Mutating a nanobody against MraZ

The target was the transcriptional regulator MraZ from Betaproteobacteria: MIGGVSILSLDSKGRLAIPAKHRETLLSAFGHKLVVTLESQDHLLLYPEPNWRPVEARLLALPTGNPTLKRYQRLVLGHAETLEMDSAGRVLLPARLRELTALDKDVALVGMGNRFELWNAEEWDSQTADALAIDQADLAQHLGDFTL

The starting nanobody, numbered sequentially along its chain, was: QVQLQESGGGLVQAGGSLRLSCAASGHTVLIRAMGWFRQAPGKEREFVGAIKWSSGITSYADSVKDRFTISRDNAKNTVYLEMNNLKPEDTAVYYCAASKKVGRLYSGPDEYDYWGQGTQVTVSS

Predicted complex (target, then binder):
Amino acid sequence: MIGGVSILSLDSKGRLAIPAKHRETLLSAFGHKLVVTLESQDHLLLYPEPNWRPVEARLLALPTGNPTLKRYQRLVLGHAETLEMDSAGRVLLPARLRELTALDKDVALVGMGNRFELWNAEEWDSQTADALAIDQADLAQHLGDFTL
Amino acid sequence: QVQLQESGGGLVQAGGSLRLSCAASGHTVLIRAMGWFRQAPGKEREFVGAIKWSSGITSYADSVKDRFTISRDNAKNTVYLEMNNLKPEDTAVYYCAASKKVGRLYSGPDEYDYWGQGTQVTVSS
Repeated sequence: MIGGVSILSLDSKGRLAIPAKHRETLLSAFGHKLVVTLESQDHLLLYPEPNWRPVEARLLALPTGNPTLKRYQRLVLGHAETLEMDSAGRVLLPARLRELTALDKDVALVGMGNRFELWNAEEWDSQTADALAIDQADLAQHLGDFTL
Repeated sequence: QVQLQESGGGLVQAGGSLRLSCAASGHTVLIRAMGWFRQAPGKEREFVGAIKWSSGITSYADSVKDRFTISRDNAKNTVYLEMNNLKPEDTAVYYCAASKKVGRLYSGPDEYDYWGQGTQVTVSS
């Protein structure tokens, strides 16, 4: 299970050095290939390749007659690229994907169970501040009986 | 490469309401926030409010808080400013602005990359 937040810097070429704690897990359980894509302008999605395959299958199975779902498919599948970690544990993020998500120097690599999210670090701080400010009564309405 | 077009300005009596629209076109995928500013004759351009494109979170100047509302229509790349309980001091040219800047909503005009031509709002007493 992929978890935790790491604040990192991209190099001048747009390479992300995967933290050592994740590299060991990736190489032992998933291999050296990752798939990058996006579903919004807020962050990239970064999957270990084996975790991407079932997601890809579910995306391909979406109803073809629904134009909204087709646009979603086009976004996520059309931008998907397979990346390979180099010997230093780095991946090169595609320039267009970095532009679409405002990835610059400082980034937040966020573990989300079966994948990472990769955020501009300043945007991640803003999202965290927004989450901490959630009205507790409104949150309780959406959670129902769920507790930690 | 982003074009912004305001509409909906005009003359309205004090206490009335008006809704401005701002349509964004061009390379809009880079927009992170939209803002409204206004400028009365002889005054500096003043922040009115802004909306975060992704989350819809809003921020307002104190002078318009509780009277003005910013909303958006994602499908139309359009932002709205609903102005209620208008006062003569709200008379100004209203400008739509867009920012590529990440993070919090900013109130400074220097933080906005693209600007519309403006639309006149006149509130008669």

None of these binders was made or assayed, and every structure and binding effect is a prediction.

In the first step, the nanobody with Ile31→Glu and Arg32→Gly in CDR1 was predicted to bind far more loosely than the starting design. Ile31 had made a backbone hydrogen bond to target Gln41, while Arg32 had bonded to the backbone of target Gln41 and Leu100 and packed against Gln41 and Thr101. The variant had no reliable docked structure. Glycine cannot replace arginine's reach, and the glutamate may have been unwelcome near an acidic surface.

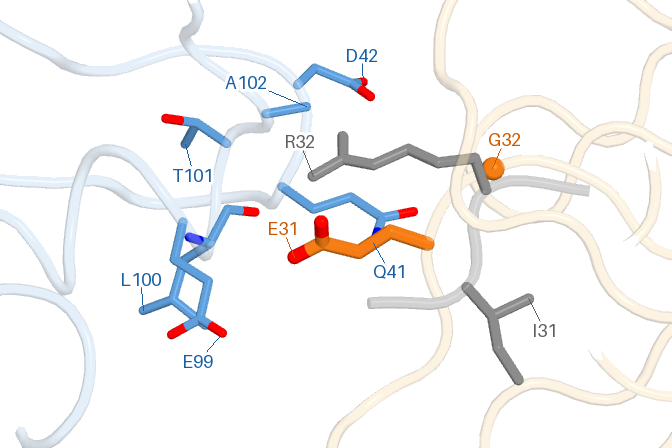
Ile31→Glu and Arg32→Gly overlaid on the earlier pose near target Gln41, Leu100 and Thr101, with old side chains gray, new ones orange and target residues blue. Dashes in these pictures mark polar contacts in a single prediction; only those that persist from model to model count as bonds in the text.

Next came Leu30→Tyr, also in CDR1, whose predicted binding was stronger than that of the running best. Leucine had only grazed target Glu99. Tyrosine lay against that residue and hydrogen-bonded to both it and target Arg96, so a ring tipped with a hydroxyl seemed well suited to this charged stretch of helix. The mutation was carried forward.

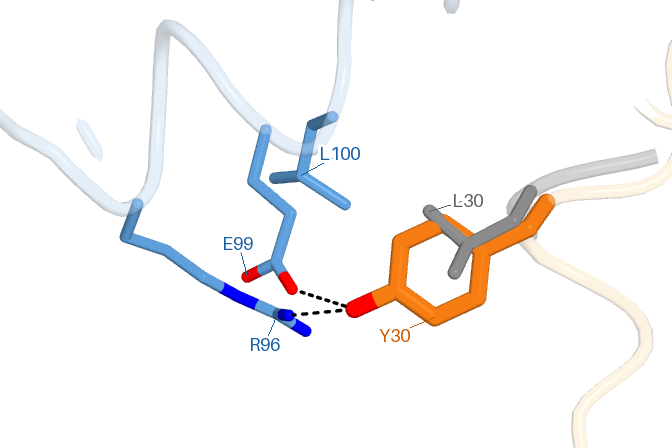
Leu30→Tyr with target Arg96, Glu99 and Leu100.

Val29→Phe with Arg32→Lys appeared, in the model, to impair binding severely. Val29 had rested on target Leu100 and made a backbone hydrogen bond to target Gln41, and Arg32 had bonded to the backbone of both. The variant could not be placed with confidence. Lysine keeps the charge but lacks the forked guanidinium group that can bridge two backbone sites, although the bulky phenylalanine may equally have been responsible.

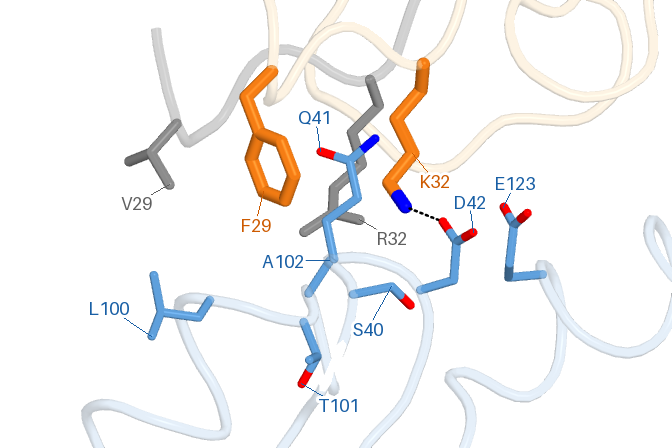
Val29→Phe and Arg32→Lys with target Gln41, Asp42, Leu100 and Thr101.

When Val29→Phe was paired with Arg104→Ala in CDR3, the predicted interaction was greatly weakened. Phenylalanine kept valine's contacts and added packing against target Gln41, and alanine gave up only a glancing contact with target Ser126. The losses lay elsewhere: binder Lys52 switched its salt bridge from target Glu123 to Asp130, and binder Val102 and Tyr106 both let go of target Glu122. That suggested a shifted pose, which either mutation could have caused.

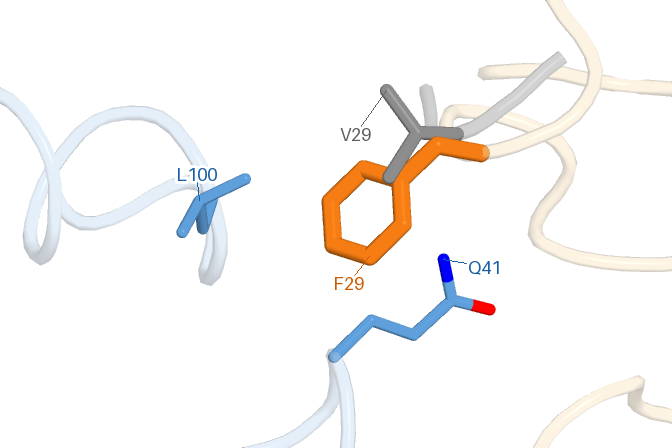
Val29→Phe with target Gln41 and Leu100.

Against the running best, Lys52→Arg in CDR2 came out worse in the prediction. Lysine had formed a salt bridge with target Glu123, whereas arginine hydrogen-bonded to target Ser126 and paired with Asp130, farther along the helix. The charge was unchanged, so lysine's length and shape, and its pairing with Glu123 in particular, probably mattered.

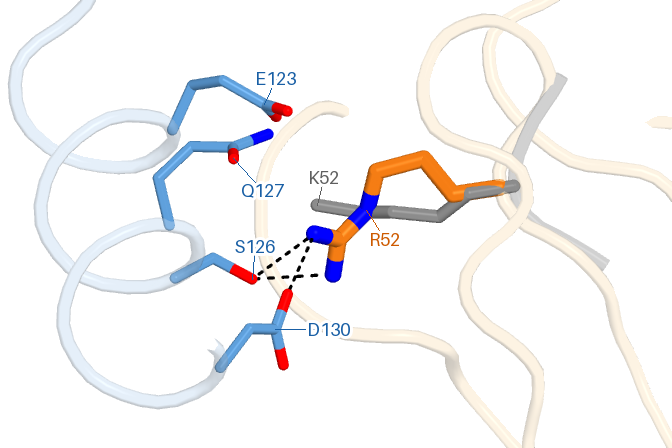
Lys52→Arg with target Glu123, Ser126 and Asp130.

With Val29→Gly and Tyr30→Asn, the nanobody was predicted to hold the target much more loosely. No dependable complex emerged. Glycine removed the side chain that had covered target Leu100, and asparagine was probably too short to reproduce tyrosine's bonds to target Arg96 and Glu99.

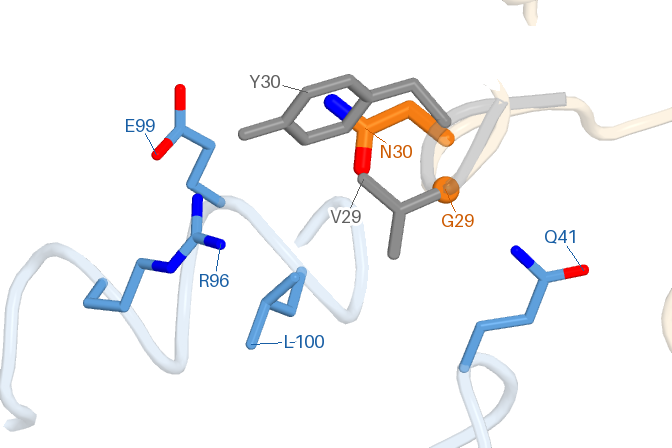
Val29→Gly and Tyr30→Asn overlaid on the earlier pose, with target Gln41, Arg96, Glu99 and Leu100.

For Ile31→Pro with Ser54→Leu in CDR2, computed binding was far weaker than that of the running best. Both original residues had hydrogen-bonded to one target loop, Ile31 through its backbone to Gln41 and Ser54 to Asp42. Proline constrains the backbone and has no amide hydrogen, while leucine has no hydroxyl to offer a carboxylate. Either might explain why the variant's placement was uncertain.

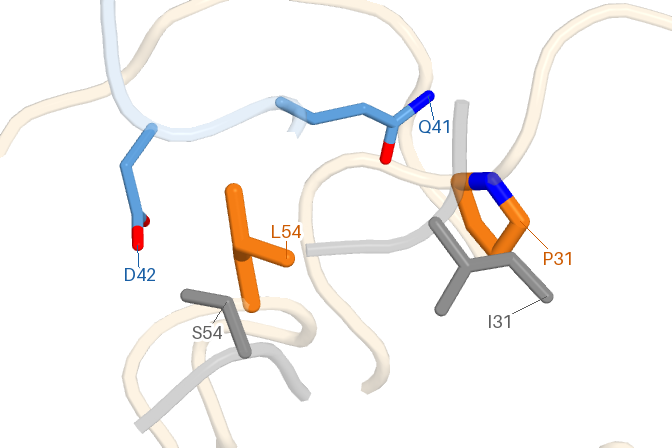
Ile31→Pro and Ser54→Leu with target Gln41 and Asp42.

Val102→Pro and Tyr106→Arg, both in CDR3, appeared to improve predicted binding. Valine had packed against target Asn120 and Glu122, and proline sat against target Asn120 and Ala102. At position 106, a hydrogen bond to target Glu122 became a salt bridge. Binder Arg32 also settled against target Thr101 and Ala102, and binder Ser54 against target Gln41. A stiffer loop and better charge matching were both plausible reasons, but the step did not separate them. Both mutations were kept.

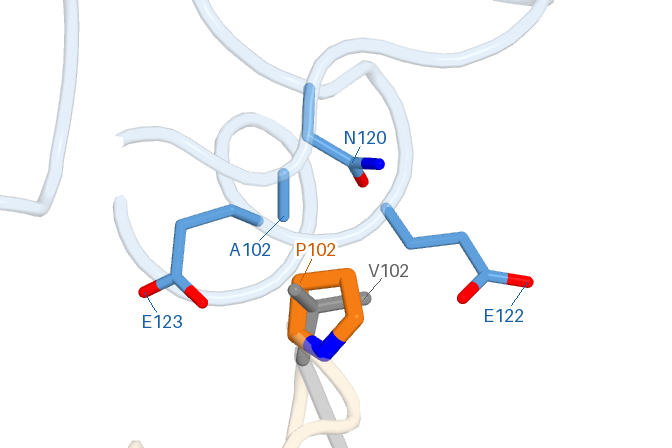
Val102→Pro with target Ala102, Asn120, Glu122 and Glu123.

In the variant with Tyr30→Arg and, in CDR2, Trp53→Glu, the modelled interaction was much weakened. Arginine left tyrosine's partners, target Arg96 and Glu99, to pack against target Gln41 and form a salt bridge with Asp42. Glutamate lost tryptophan's faint contact with Gln41. Binder Val29 and Ile31 both lost their backbone bonds to Gln41, and Val29 came off target Leu100. The new salt bridge thus seemed to accompany a displaced CDR1.

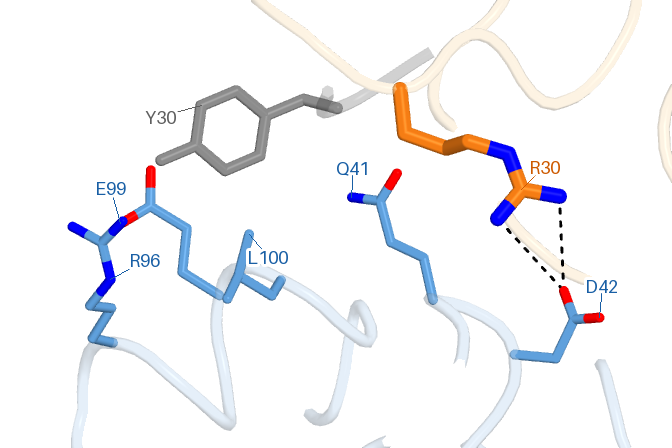
Tyr30→Arg with target Gln41, Asp42, Arg96 and Glu99.

Set against the running best, Ile57→Val in CDR2 was predicted to be about equivalent. Isoleucine had packed against target Asp130, which the shorter valine only brushed, and binder Tyr30 lost its hydrogen bond to target Glu99. Hydrophobic contact with an aspartate was presumably worth little. The running best stayed as it was.

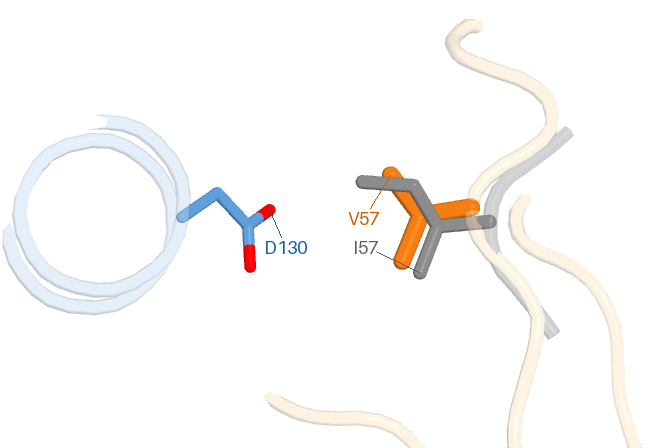
Ile57→Val with target Asp130.

The nanobody carrying Arg32→Tyr and, in CDR3, Gly103→His was expected to bind far more loosely. It had no trustworthy bound arrangement. Tyrosine could hardly mimic arginine's bonds to the backbone of target Gln41 and Leu100. Gly103 had made a backbone hydrogen bond to target Glu123, a close approach that a histidine side chain may have obstructed.

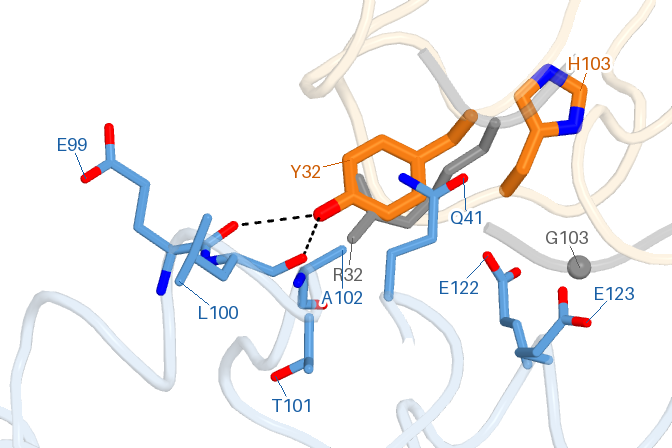
Arg32→Tyr and Gly103→His with target Gln41, Leu100, Glu122 and Glu123.

With Tyr30→Leu and Gly103→Arg, predicted binding was much weaker than that of the running best, and the docking was unresolved. Restoring leucine gave up the group that had bonded to target Arg96 and Glu99, but the starting design had docked with leucine there. Suspicion therefore fell more on Gly103→Arg, whose bulk may have disrupted the backbone bond to target Glu123 despite its complementary charge.

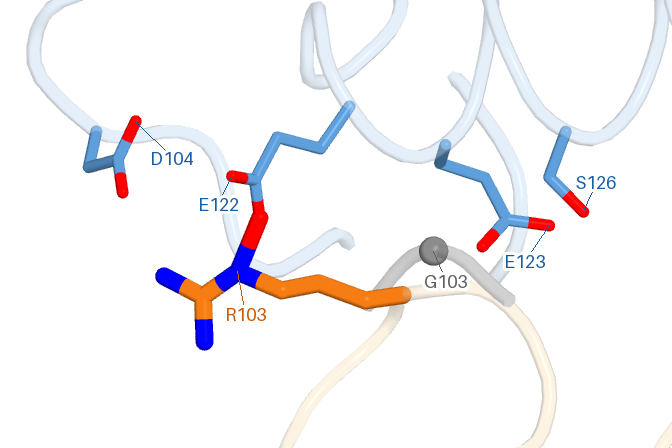
Gly103→Arg with target Asp104, Glu122, Glu123 and Ser126.

Ser54→Lys appeared to impair modelled binding. Serine had nestled against target Gln41 and hydrogen-bonded to Asp42, whereas lysine merely skimmed those residues and Ser40. Binder Val29 also lost its packing on target Leu100, as did binder Arg32 on target Thr101 and Ala102. The site seemed to need a small polar group, and opposite charge alone did not produce a salt bridge with Asp42.

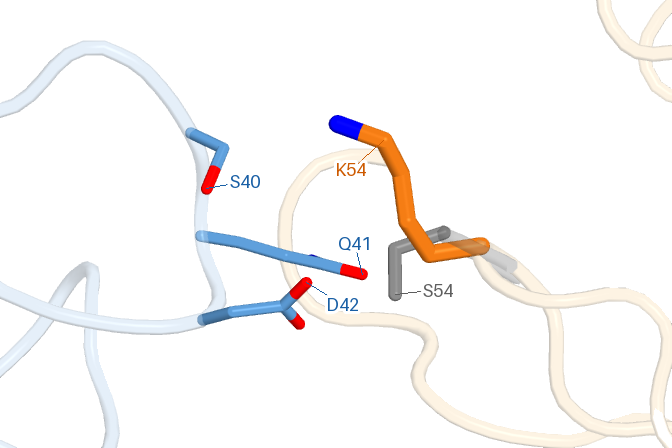
Ser54→Lys with target Ser40, Gln41 and Asp42.

In the Tyr30→Trp and Arg104→Ala variant, the computed interaction was weakened. Tryptophan packed against target Glu99 and Leu100 but made neither of tyrosine's hydrogen bonds. Alanine, like arginine, hardly reached target Ser126, and binder Ser54 lost its packing against target Gln41. The missing hydroxyl was a likely cause, though Arg104→Ala was never tried alone and may have contributed.

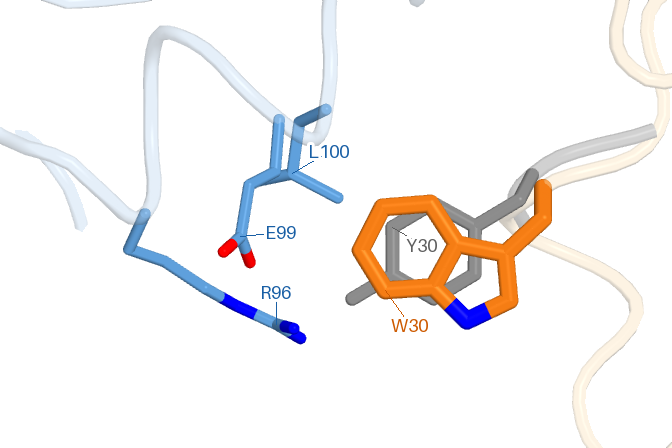
Tyr30→Trp with target Arg96, Glu99 and Leu100.

Compared with the running best, Ser55→Thr with Ile57→Val, both in CDR2, was predicted to be better. Serine had made no lasting contact, while threonine lightly touched target Asp42 and Gln127. Valine again eased away from target Asp130. Since Ile57→Val alone had made little difference, the gain probably came from threonine or from the combination, although such faint contacts did not explain it. Both mutations were kept.

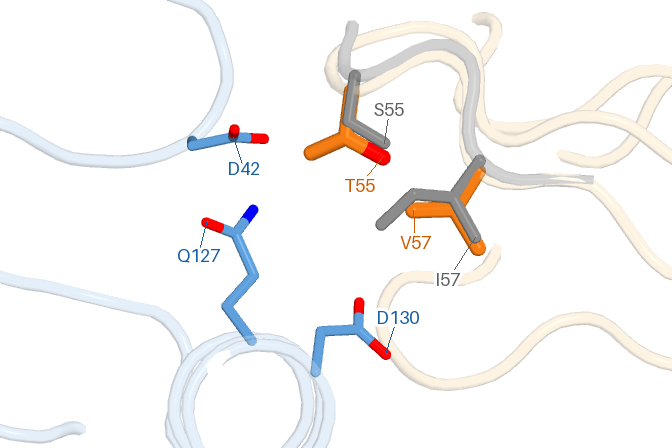
Ser55→Thr and Ile57→Val with target Asp42, Gln127 and Asp130.

That design was the best overall, combining Leu30→Tyr, Ser55→Thr, Ile57→Val, Val102→Pro and Tyr106→Arg. It had a confidently modelled interface and was predicted to bind far better than the start. Its sequence was: QVQLQESGGGLVQAGGSLRLSCAASGHTVYIRAMGWFRQAPGKEREFVGAIKWSTGVTSYADSVKDRFTISRDNAKNTVYLEMNNLKPEDTAVYYCAASKKPGRLRSGPDEYDYWGQGTQVTVSS

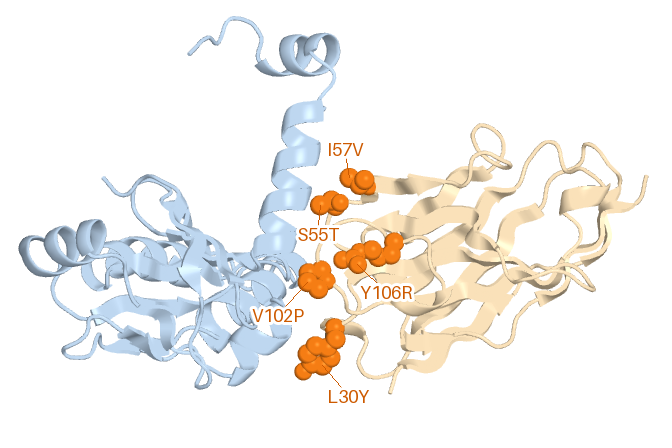
The final complex, with the target pale blue, the binder pale orange and side chains that differ from the start as orange spheres.

The predictions favored a binder whose CDR1 gripped the target from Gln41 across to the helix around Leu100. That meant a compact hydrophobic Val29 on target Leu100, Tyr30 hydrogen-bonding to target Arg96 and Glu99, the Ile31 backbone bonded to target Gln41, and Arg32 bridging the backbone of Gln41 and Leu100. In CDR2, they favored a small hydroxyl at position 54 for target Asp42 and lysine at 52 for target Glu123, with threonine at 55 and valine sufficient at 57. In CDR3, they favored proline at 102 against target Ala102 and Asn120, and glycine at 103 close to target Glu123. Arg106 arrived together with that proline, but its salt bridge to target Glu122 was not among the final model's contacts, so its role was less certain.

The predictions argued against long side chains at binder positions 54 and 103, arginine at 52, and replacing Tyr30, Ile31 or Arg32, though much of that evidence came from paired mutations. Acidic as this surface was, positive charge alone was not enough: the favored side chains fitted their sites and left the neighboring hydrogen bonds in place.